Researcher: A proline sits among glutamates on a helix of our target, Cmr5, a bacterial protein associated with type III-B CRISPR systems.

The target sequence is: MNKKRIEEMIPIAMEILNSEKEEIKDIIQKKDGEKVLISKYDGYIASYGPTIRQSGLMQAVNFHENHKTGDRKKINDLIVNILKDSGFIGGDESSNLSKLVMNYDSDPAKKSKITILILEAITACKLAMRTFKKEKPEGGSHD

The starting nanobody is: DVQLQASGGGSVQAGGSLRLSCVASQNILSFFFMGWYRQVPGSQRERVALIRPGDTVYAGSVEGRFTISRDNAKNSIYLQMNNLKPEDSAVYYCRAIGRRGYWGQGTQVTVSS

Predicted starting complex, target first:
């Protein structure tokens, strides 16, 4: 894990989390004058790294991409936006994390590189999210 | 807070050149990187170029035609735009990433055929 890359990604993650982009905007919501991290997304980002370790990168990314409600897909969209905006992957690379990973999967060196970058982006997301107040869980499903 | 002031936009015929400038209100060595972005109405901002110490990254559509540079003494970055095409017409924005992300005001570039 490269500490400098993570440090560069944190302000980018903060900017994206505060954005009006449709695919991202629901992760942070304004409640009672404060910006609040919605509970399900806190959980999704926290479990992403363990899911990669247990099931492998492609399976973890596809699990989030194919979520029935689309809520886990927002985490994939956040990750790919961070990677593209940071310049650590090319600007012409896919804006869909599942397709991006698929393009790297056939080369072990490329797969290792993109795995490290995704884990670094997840870490930057977690650090950026800690600057927001956390929503109290409302007893929803974690499917 | 950090302010970024972009200038140098204008109208030019296809094949022409423009040089954009962006002056930061503080020492640009304090940023991780700076860059130029552009936006056409109805689209998201797209990265055109970024510059780090010892590294530059370009969008494929501008590579070989555009050059990003910086002058630490003037707290400025530049975008030299050569062989301009009508599809380069957009509002161009300067960006800096440091403790936070910062954006400048846009400067309009219009390329007529």
């Amino acid at each position: 894990m490269n500490k400098k890359r993570i440090e560069e990604m944190i302000p980018i993650a903060m900017e994206i989390l505060n954005s009006e982009k449709e695919e991202i905007k629901d992760i942070i919501q304004k409640k009672d004058g404060e910006k609040v991290l919605i509970s399900k997304y806190d959980g999704y980002i926290a479990s992403y790294g363990p899911t990669i370790r247990q099931s492998g990168l492609m399976q973890a990314v596809n699990f989030h991409e194919n979520h029935k409600t689309g809520d886990r897909k927002k985490i994939n969209d956040l990750i790919v936006n961070i990677l593209k905006d940071s310049g650590f992957i090319g600007g012409d690379e896919s804006s869909n994390l599942s397709k991006l990973v698929m393009n790297y999967d056939s080369d072990p060196a490329k797969k290792s590189k993109i795995t490290i970058l995704i884990l670094e982006a997840i870490t930057a997301c977690k650090l950026a999210m800690r600057t927001f107040k956390k929503e109290k869980p409302e007893g929803g499903s974690h499917d | 807070d950090v302010q970024l002031q972009a200038s140098g936009g204008g109208s030019v015929q296809a094949g022409g050149s423009l040089r954009l400038s962006c002056v930061a209100s503080q020492n640009i060595l304090s940023f991780f990187f700076m860059g130029w972005y552009r936006q056409v109405p109805g689209s998201q901002r797209e990265r055109v170029a970024l510059i780090r110490p010892g590294d530059t990254v370009y969008a494929g559509s501008v590579e070989g035609r555009f050059t990003i540079s910086r002058d630490n003494a003037k707290n400025s970055i530049y975008l030299q735009m050569n062989n301009l095409k009508p599809e380069d017409s957009a509002v161009y924005y300067c960006r800096a990433i440091g403790r936070r992300g910062y954006w400048g005001q846009g400067t309009q570039v219009t390329v007529s055929s």

Numbering runs sequentially along each chain, without an antibody scheme. How does the binder meet that proline?

Modeller: All structures and outcomes here are computed predictions, and real binding may differ. Binder Ile97 rests on that proline, target Pro11, while binder Phe32 lies against target Glu7 and Glu8, and binder Phe33 against target Ile12. Binder Arg52 forms a salt bridge with target Glu8, as does binder Arg95 with target Glu15 and Asp85.

Researcher: Call the best design at each point the parent sequence. Is the binder variant Phe32→Lys, Val57→Tyr and Gly98→Met a downgrade from it?

Modeller: Yes, a predicted downgrade. Lys32 still lies against target Glu7 and Glu8, but forms no salt bridge. Tyr57 gains contact with target Gly87 and Gly90 and hydrogen-bonds to the Gly91 backbone, while Met98 stays peripheral. These contacts don't explain the decline.

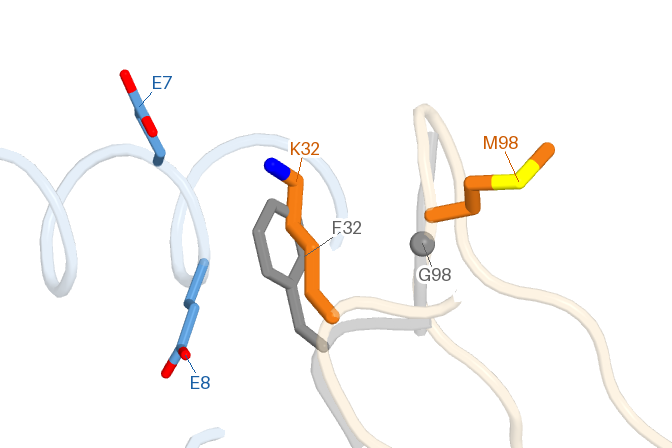
Phe32→Lys and Gly98→Met near target Glu7 and Glu8, with old side chains gray, new ones orange and target residues blue. In every panel, a dashed line is a polar contact in that particular model; the description keeps to bonds found in a majority of the models.

Researcher: Does the variant Phe33→Ser, Arg52→Gly, Ile97→Lys and Arg100→Gly improve binding?

Modeller: No, a large regression is predicted, with no reliable placement on the target. Arg52 normally pairs with target Glu8, hydrogen-bonds to the Ser86 backbone and leans on Phe88. Glycine has no side chain for that, and hydrophobic cover of target Ile12 and Pro11 probably suffers too.

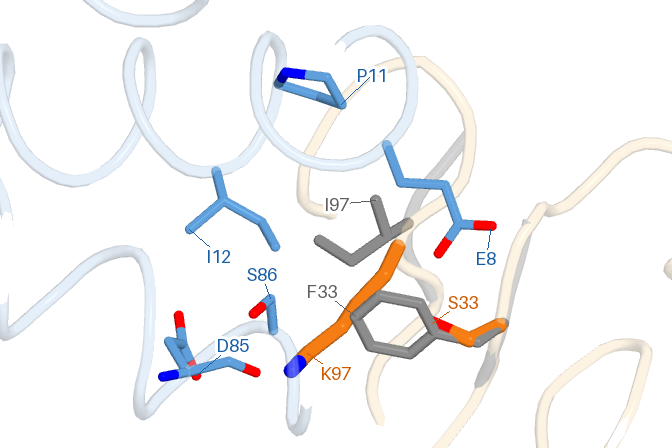
Ile97→Lys and Phe33→Ser, overlaid on the parent's pose near target Pro11 and Ile12.

Researcher: Do Leu29→Glu, Ile97→Val and Gly101→Ser make the binder stickier?

Modeller: Yes, stickier in the prediction, and this becomes the parent sequence. In CDR3, Gly101 only grazes the target, whereas Ser101 rests against target Glu15 and hydrogen-bonds to it, as suits a hydroxyl beside a carboxylate. The smaller Val97 keeps contact with target Pro11, and position 29 makes no lasting contact. Serine is the likeliest contributor, though it isn't tested alone.

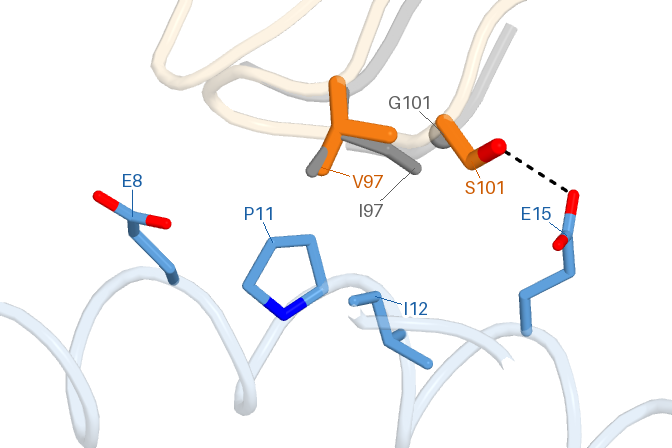
Ile97→Val and Gly101→Ser beside target Pro11 and Glu15.

Researcher: Do Asp55→Glu, Val57→Ile, Gly98→Ala and Arg100→Gly give better affinity than the parent sequence has?

Modeller: Yes, better predicted affinity, and all four carry forward. In CDR2, isoleucine's extra carbon turns a glancing touch into packing against target Gly87, where the lack of a side chain leaves the backbone accessible. That may explain the gain, although the replacements come together. Binder position 55 still makes no lasting contact, and 98 and 100 only brush target Pro11.

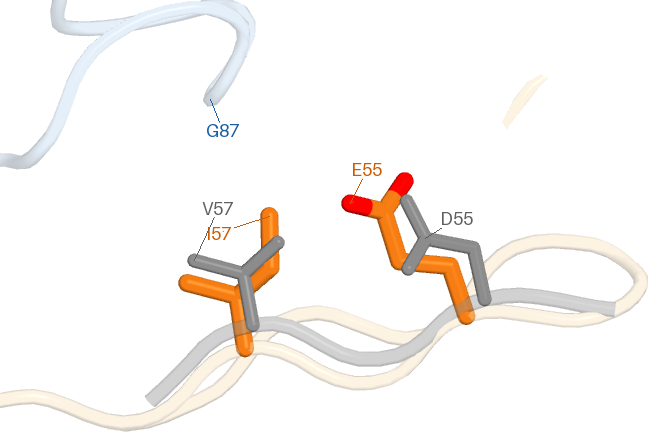
Val57→Ile and Asp55→Glu, shown with target Gly87.

Researcher: Are Phe33→Trp, Ile57→Val and Arg95→Lys likely to reinforce the interaction?

Modeller: No, it is expected to be badly undermined, and no dependable pose emerges. Lysine keeps the charge but lacks arginine's broad guanidinium group, which may be needed to span target Glu15 and Asp85. Tryptophan could also crowd target Ile12.

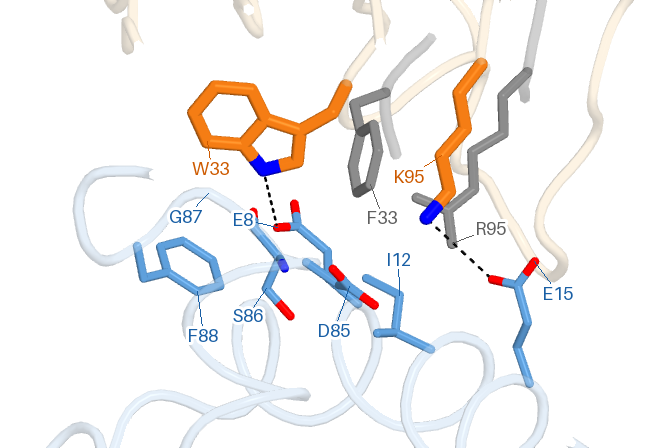
Phe33→Trp and Arg95→Lys near target Ile12, Glu15 and Asp85.

Researcher: Suppose someone swaps in Ser30→Thr, Ile57→Val, Arg99→Thr and Gly100→Arg. Is that an upgrade?

Modeller: No, a modelled downgrade. Val57 only skims target Gly87, which supports the case for isoleucine. The other replaced positions remain marginal, but binder Arg47 also loses the hydrogen bond it makes to the target's Asp85 backbone in the parent sequence.

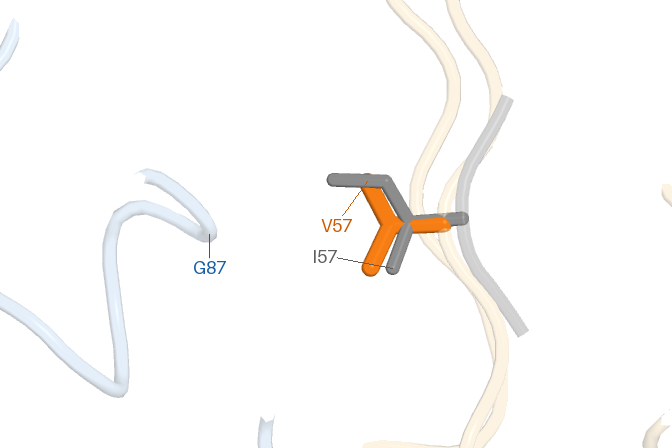
Ile57→Val beside target Gly87.

Researcher: Should Phe32→Asn, Arg52→Leu, Ile57→His and Arg95→Asn be considered a downgrade?

Modeller: Yes, a steep predicted downgrade, with the binder's position unresolved. Neutral residues cannot reproduce the arginines' salt bridges to target Glu8, Glu15 and Asp85, so lost charge pairing is a plausible cause. The ring lying on target Glu7 and Glu8 goes as well.

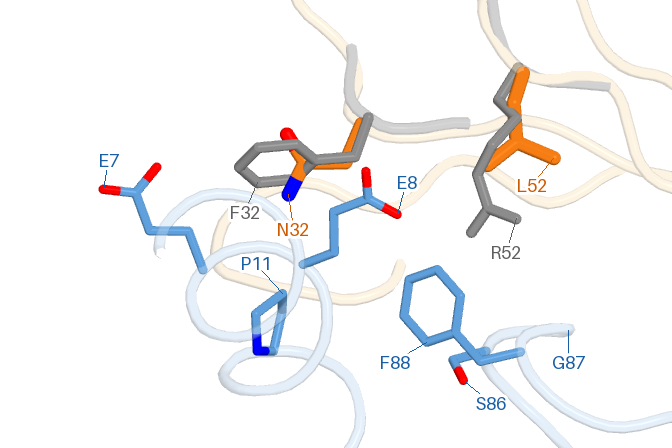
Phe32→Asn and Arg52→Leu, overlaid on the parent's pose near target Glu7, Glu8 and Phe88.

Researcher: Does the variant Phe32→Tyr, Val97→Met, Gly100→Phe and Ser101→Tyr represent an improvement?

Modeller: No, a major computed regression, without a trustworthy complex. Every replacement adds bulk. Compact Val97 and Ser101 already reach target Pro11 and Glu15, so larger side chains may push CDR3 off that helix.

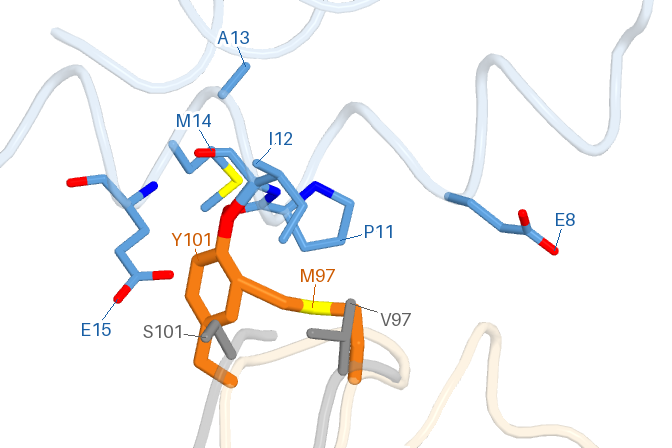
Ser101→Tyr and Val97→Met near target Pro11, Ile12 and Glu15.

Researcher: Is the binder stickier with Phe32→Tyr, Val97→Ile, Ala98→Gly and Gly100→Ser?

Modeller: No, it is predicted to be far less sticky, with no clear docking arrangement. Ile97 and Gly98 both occur in the starting design, which points suspicion toward the other replacements. Tyrosine's added hydroxyl may fit poorly by target Glu7 and Glu8, but the cause is uncertain.

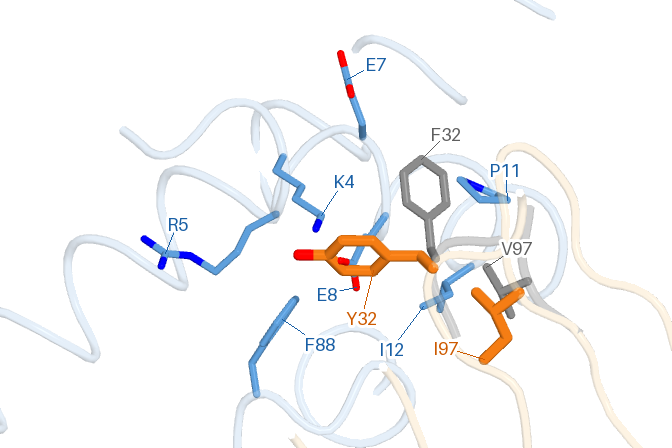
Phe32→Tyr and Val97→Ile, overlaid on the parent's pose near target Glu7, Glu8 and Pro11.

Researcher: Do Arg95→Lys, Val97→Asp and Ser101→Tyr give better affinity?

Modeller: No, much poorer predicted affinity, and no settled pose. Aspartate puts a negative charge where valine covers target Pro11, close to the target's glutamates. The other replacements alter side chains that bond to target Glu15, probably compounding the damage.

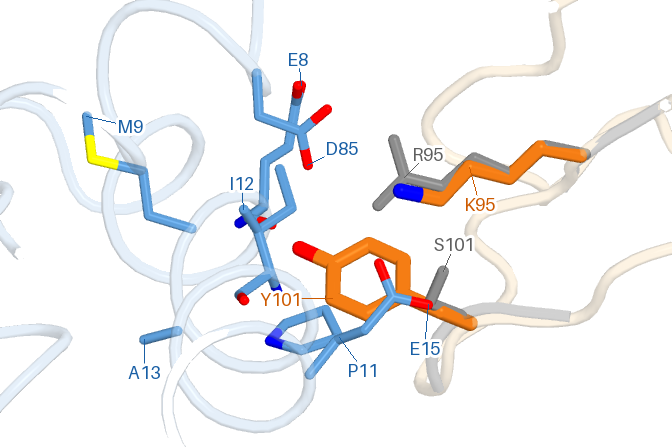
Ser101→Tyr and Arg95→Lys, overlaid on the parent's pose near target Glu15 and Asp85.

Researcher: Is the interaction likely to be reinforced by Phe32→Tyr, Arg52→Asn, Arg95→Ser and Val97→Ser?

Modeller: No, it is modelled as severely undermined, and the binder cannot be placed reliably. Short polar residues replace both bridging arginines and the valine on target Pro11, presumably sacrificing charge pairing and hydrophobic contact together.

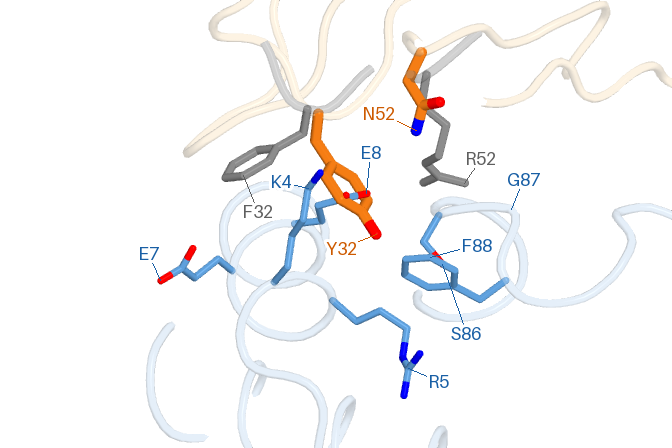
Phe32→Tyr and Arg52→Asn, overlaid on the parent's pose near target Glu8, Ser86 and Phe88.

Researcher: Would swapping in Ile57→Ser, Arg95→His and Gly100→Tyr be an upgrade?

Modeller: No, a large predicted downgrade. His95, shorter and mostly uncharged, only grazes target Ile12, Glu15 and Asp85, and its salt bridges are gone. Ser57 lets go of target Gly87, Tyr100 stays marginal, and binder Arg47 loses its bond to the target's Asp85 backbone. Binder Phe32, Phe33 and Val97 gain packing against target Pro11, Ser86 and Ile12 respectively, which apparently cannot compensate.

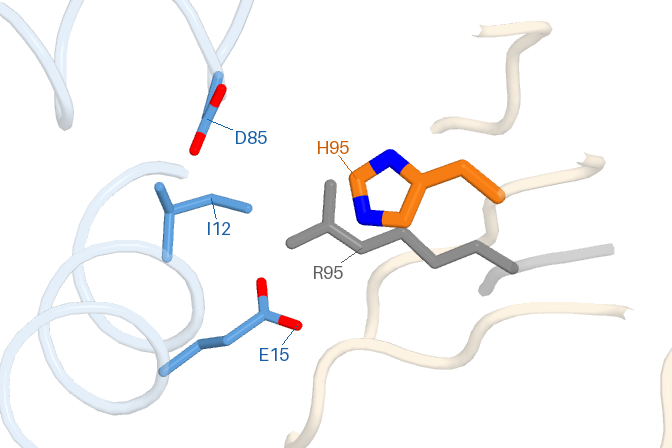
Arg95→His beside target Ile12, Glu15 and Asp85.

Researcher: Is the variant Glu29→Gln, Gly54→Asp, Gly100→Asn and Ser101→Gly a downgrade from the parent sequence?

Modeller: Yes, a sharp one in the prediction. Gly101 gives up serine's hydrogen bond and packing with target Glu15, while the other replaced positions make little or no contact. Binder Tyr37 regains a hydrogen bond to target Asp85 seen in the starting design. Losing serine plausibly hurts, but may not explain the whole drop.

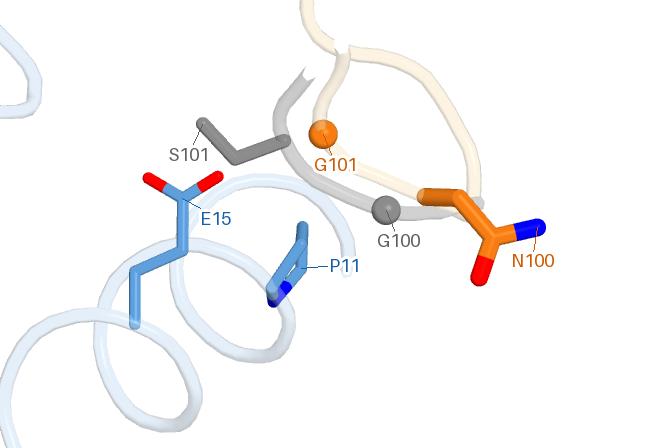
Ser101→Gly and Gly100→Asn near target Pro11 and Glu15.

Researcher: Do Ile57→Asn, Arg95→Tyr and Ala98→Phe improve binding?

Modeller: No, a severe regression is expected, with no convincing pose. Tyrosine is large but cannot supply arginine's positive charge between target Glu15 and Asp85. Asparagine may also cover target Gly87 less well than isoleucine.

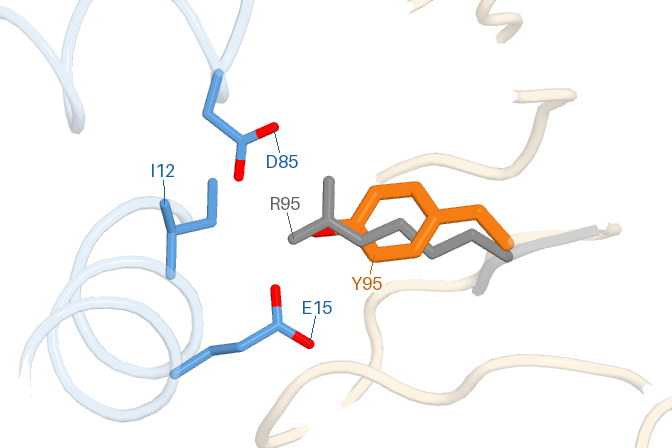
Arg95→Tyr, overlaid on the parent's pose near target Ile12, Glu15 and Asp85.

Researcher: Do Phe32→Gly, Arg52→Asn, Ala98→Val and Ser101→Tyr make it stickier?

Modeller: No, far less sticky as modelled, and its placement is uncertain. Target Glu8 is deprived of both the ring beside it and its arginine partner, while tyrosine is probably too long to reproduce serine's bond to target Glu15.

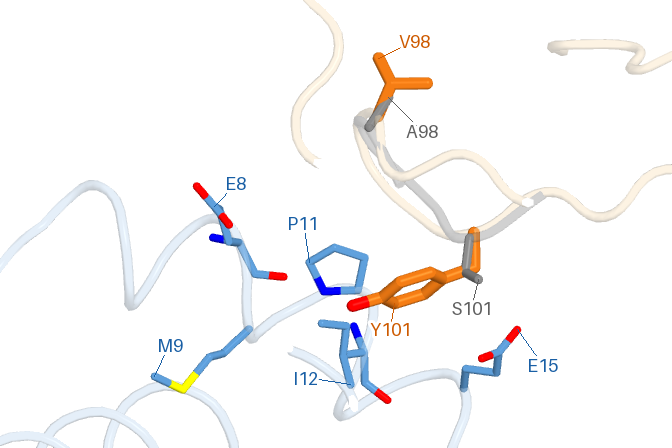
Ser101→Tyr and Ala98→Val, overlaid on the parent's pose near target Pro11 and Glu15.

Researcher: Is affinity better with Phe33→Ile, Arg95→Gln and Ala98→Phe?

Modeller: No, computed affinity is much poorer, without a well-defined complex. Glutamine can donate hydrogen bonds but cannot form salt bridges with target Glu15 and Asp85. Isoleucine may also fit target Ile12 less well than the flat ring does.

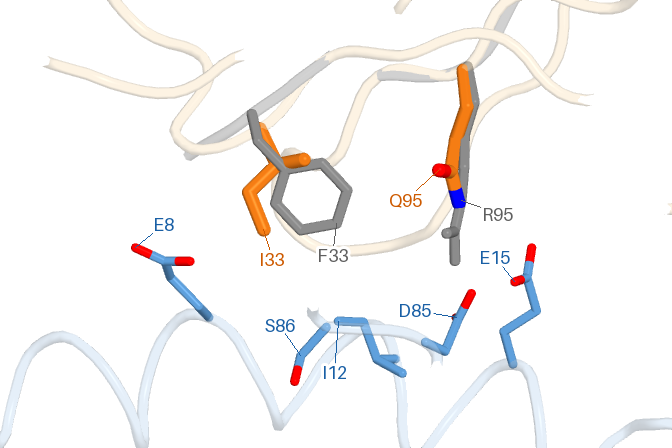
Phe33→Ile and Arg95→Gln, overlaid on the parent's pose near target Ile12, Glu15 and Asp85.

Researcher: Are Phe32→Pro, Ala98→Ser, Arg99→Ser and Ser101→Gly likely to reinforce the interaction?

Modeller: No, they are predicted to undermine it greatly, leaving no credible pose. Proline removes the ring against target Glu7 and Glu8 and may reshape CDR1, while glycine removes the hydroxyl that bonds to target Glu15.

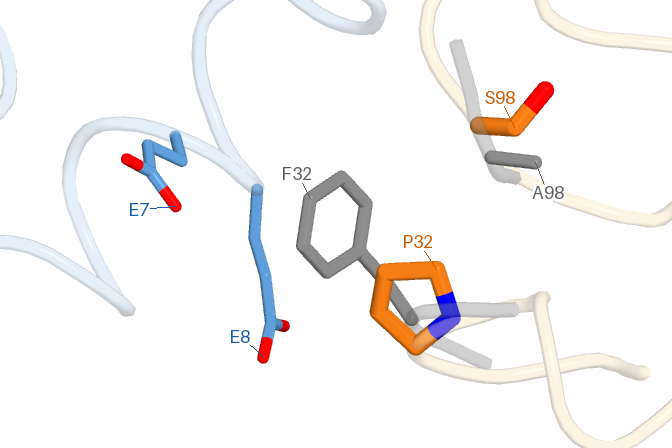
Phe32→Pro and Ala98→Ser, overlaid on the parent's pose near target Glu7 and Glu8.

Researcher: Suppose Leu50→Phe, Ile57→Glu, Arg95→Thr and Ser101→Asp go in. Is that an upgrade?

Modeller: No, a heavy predicted downgrade, with no secure placement. Removing Arg95 while putting aspartate beside target Glu15 probably turns attraction into repulsion. Binder Leu50 only brushes target Asp85 and Ser86, so phenylalanine's part is unclear.

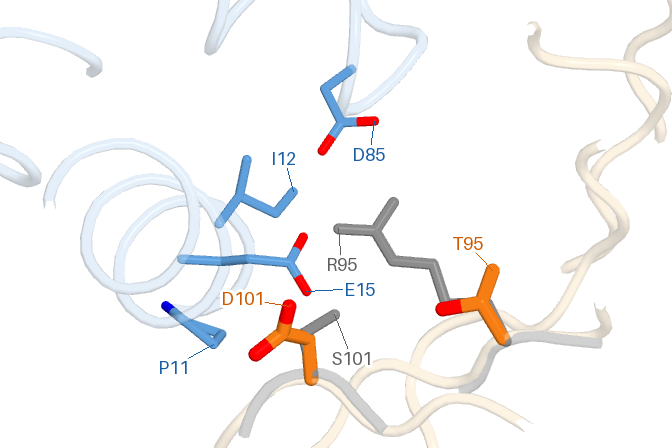
Ser101→Asp and Arg95→Thr, overlaid on the parent's pose near target Glu15 and Asp85.

Researcher: Which design comes out best overall?

Modeller: The one carrying Leu29→Glu, Asp55→Glu, Val57→Ile, Ile97→Val, Gly98→Ala, Arg100→Gly and Gly101→Ser. It is predicted to be far better than the start, with moderate confidence in its interface.

Its sequence is: DVQLQASGGGSVQAGGSLRLSCVASQNIESFFFMGWYRQVPGSQRERVALIRPGETIYAGSVEGRFTISRDNAKNSIYLQMNNLKPEDSAVYYCRAVARGSYWGQGTQVTVSS

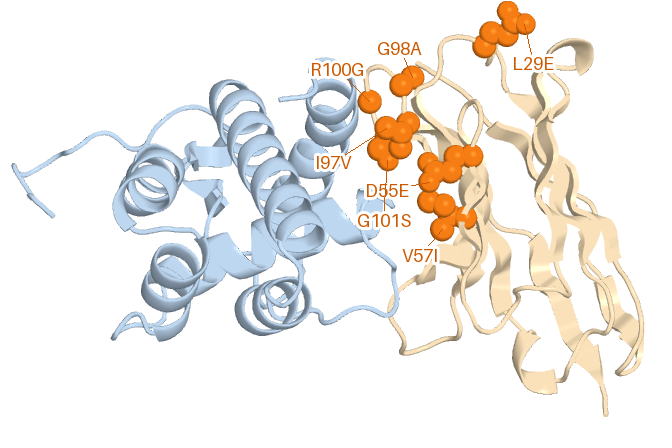
The final complex, with the target pale blue, the binder pale orange and side chains that differ from the start as orange spheres.

Researcher: What does this target want from a binder?

Modeller: The predictions favor arginines facing its acidic residues: binder Arg52 for target Glu8, and binder Arg95 for target Glu15 and Asp85. Around them they favor closely fitting nonpolar side chains, with Phe32 on target Glu7 and Glu8, Phe33 on target Ile12, Val97 on target Pro11 and Ile57 on target Gly87. A small hydrogen-bond donor, Ser101, suits target Glu15. From the binder's framework, Trp103 also bonds to target Glu15, and Arg47 to the backbone of target Lys84 and Asp85.

They disfavor replacing either bridging arginine, even with lysine at 95, exchanging the phenylalanines at 32 and 33, or putting bulky or charged residues at 97 and 101. Because every variant combines replacements, each of these preferences remains an inference.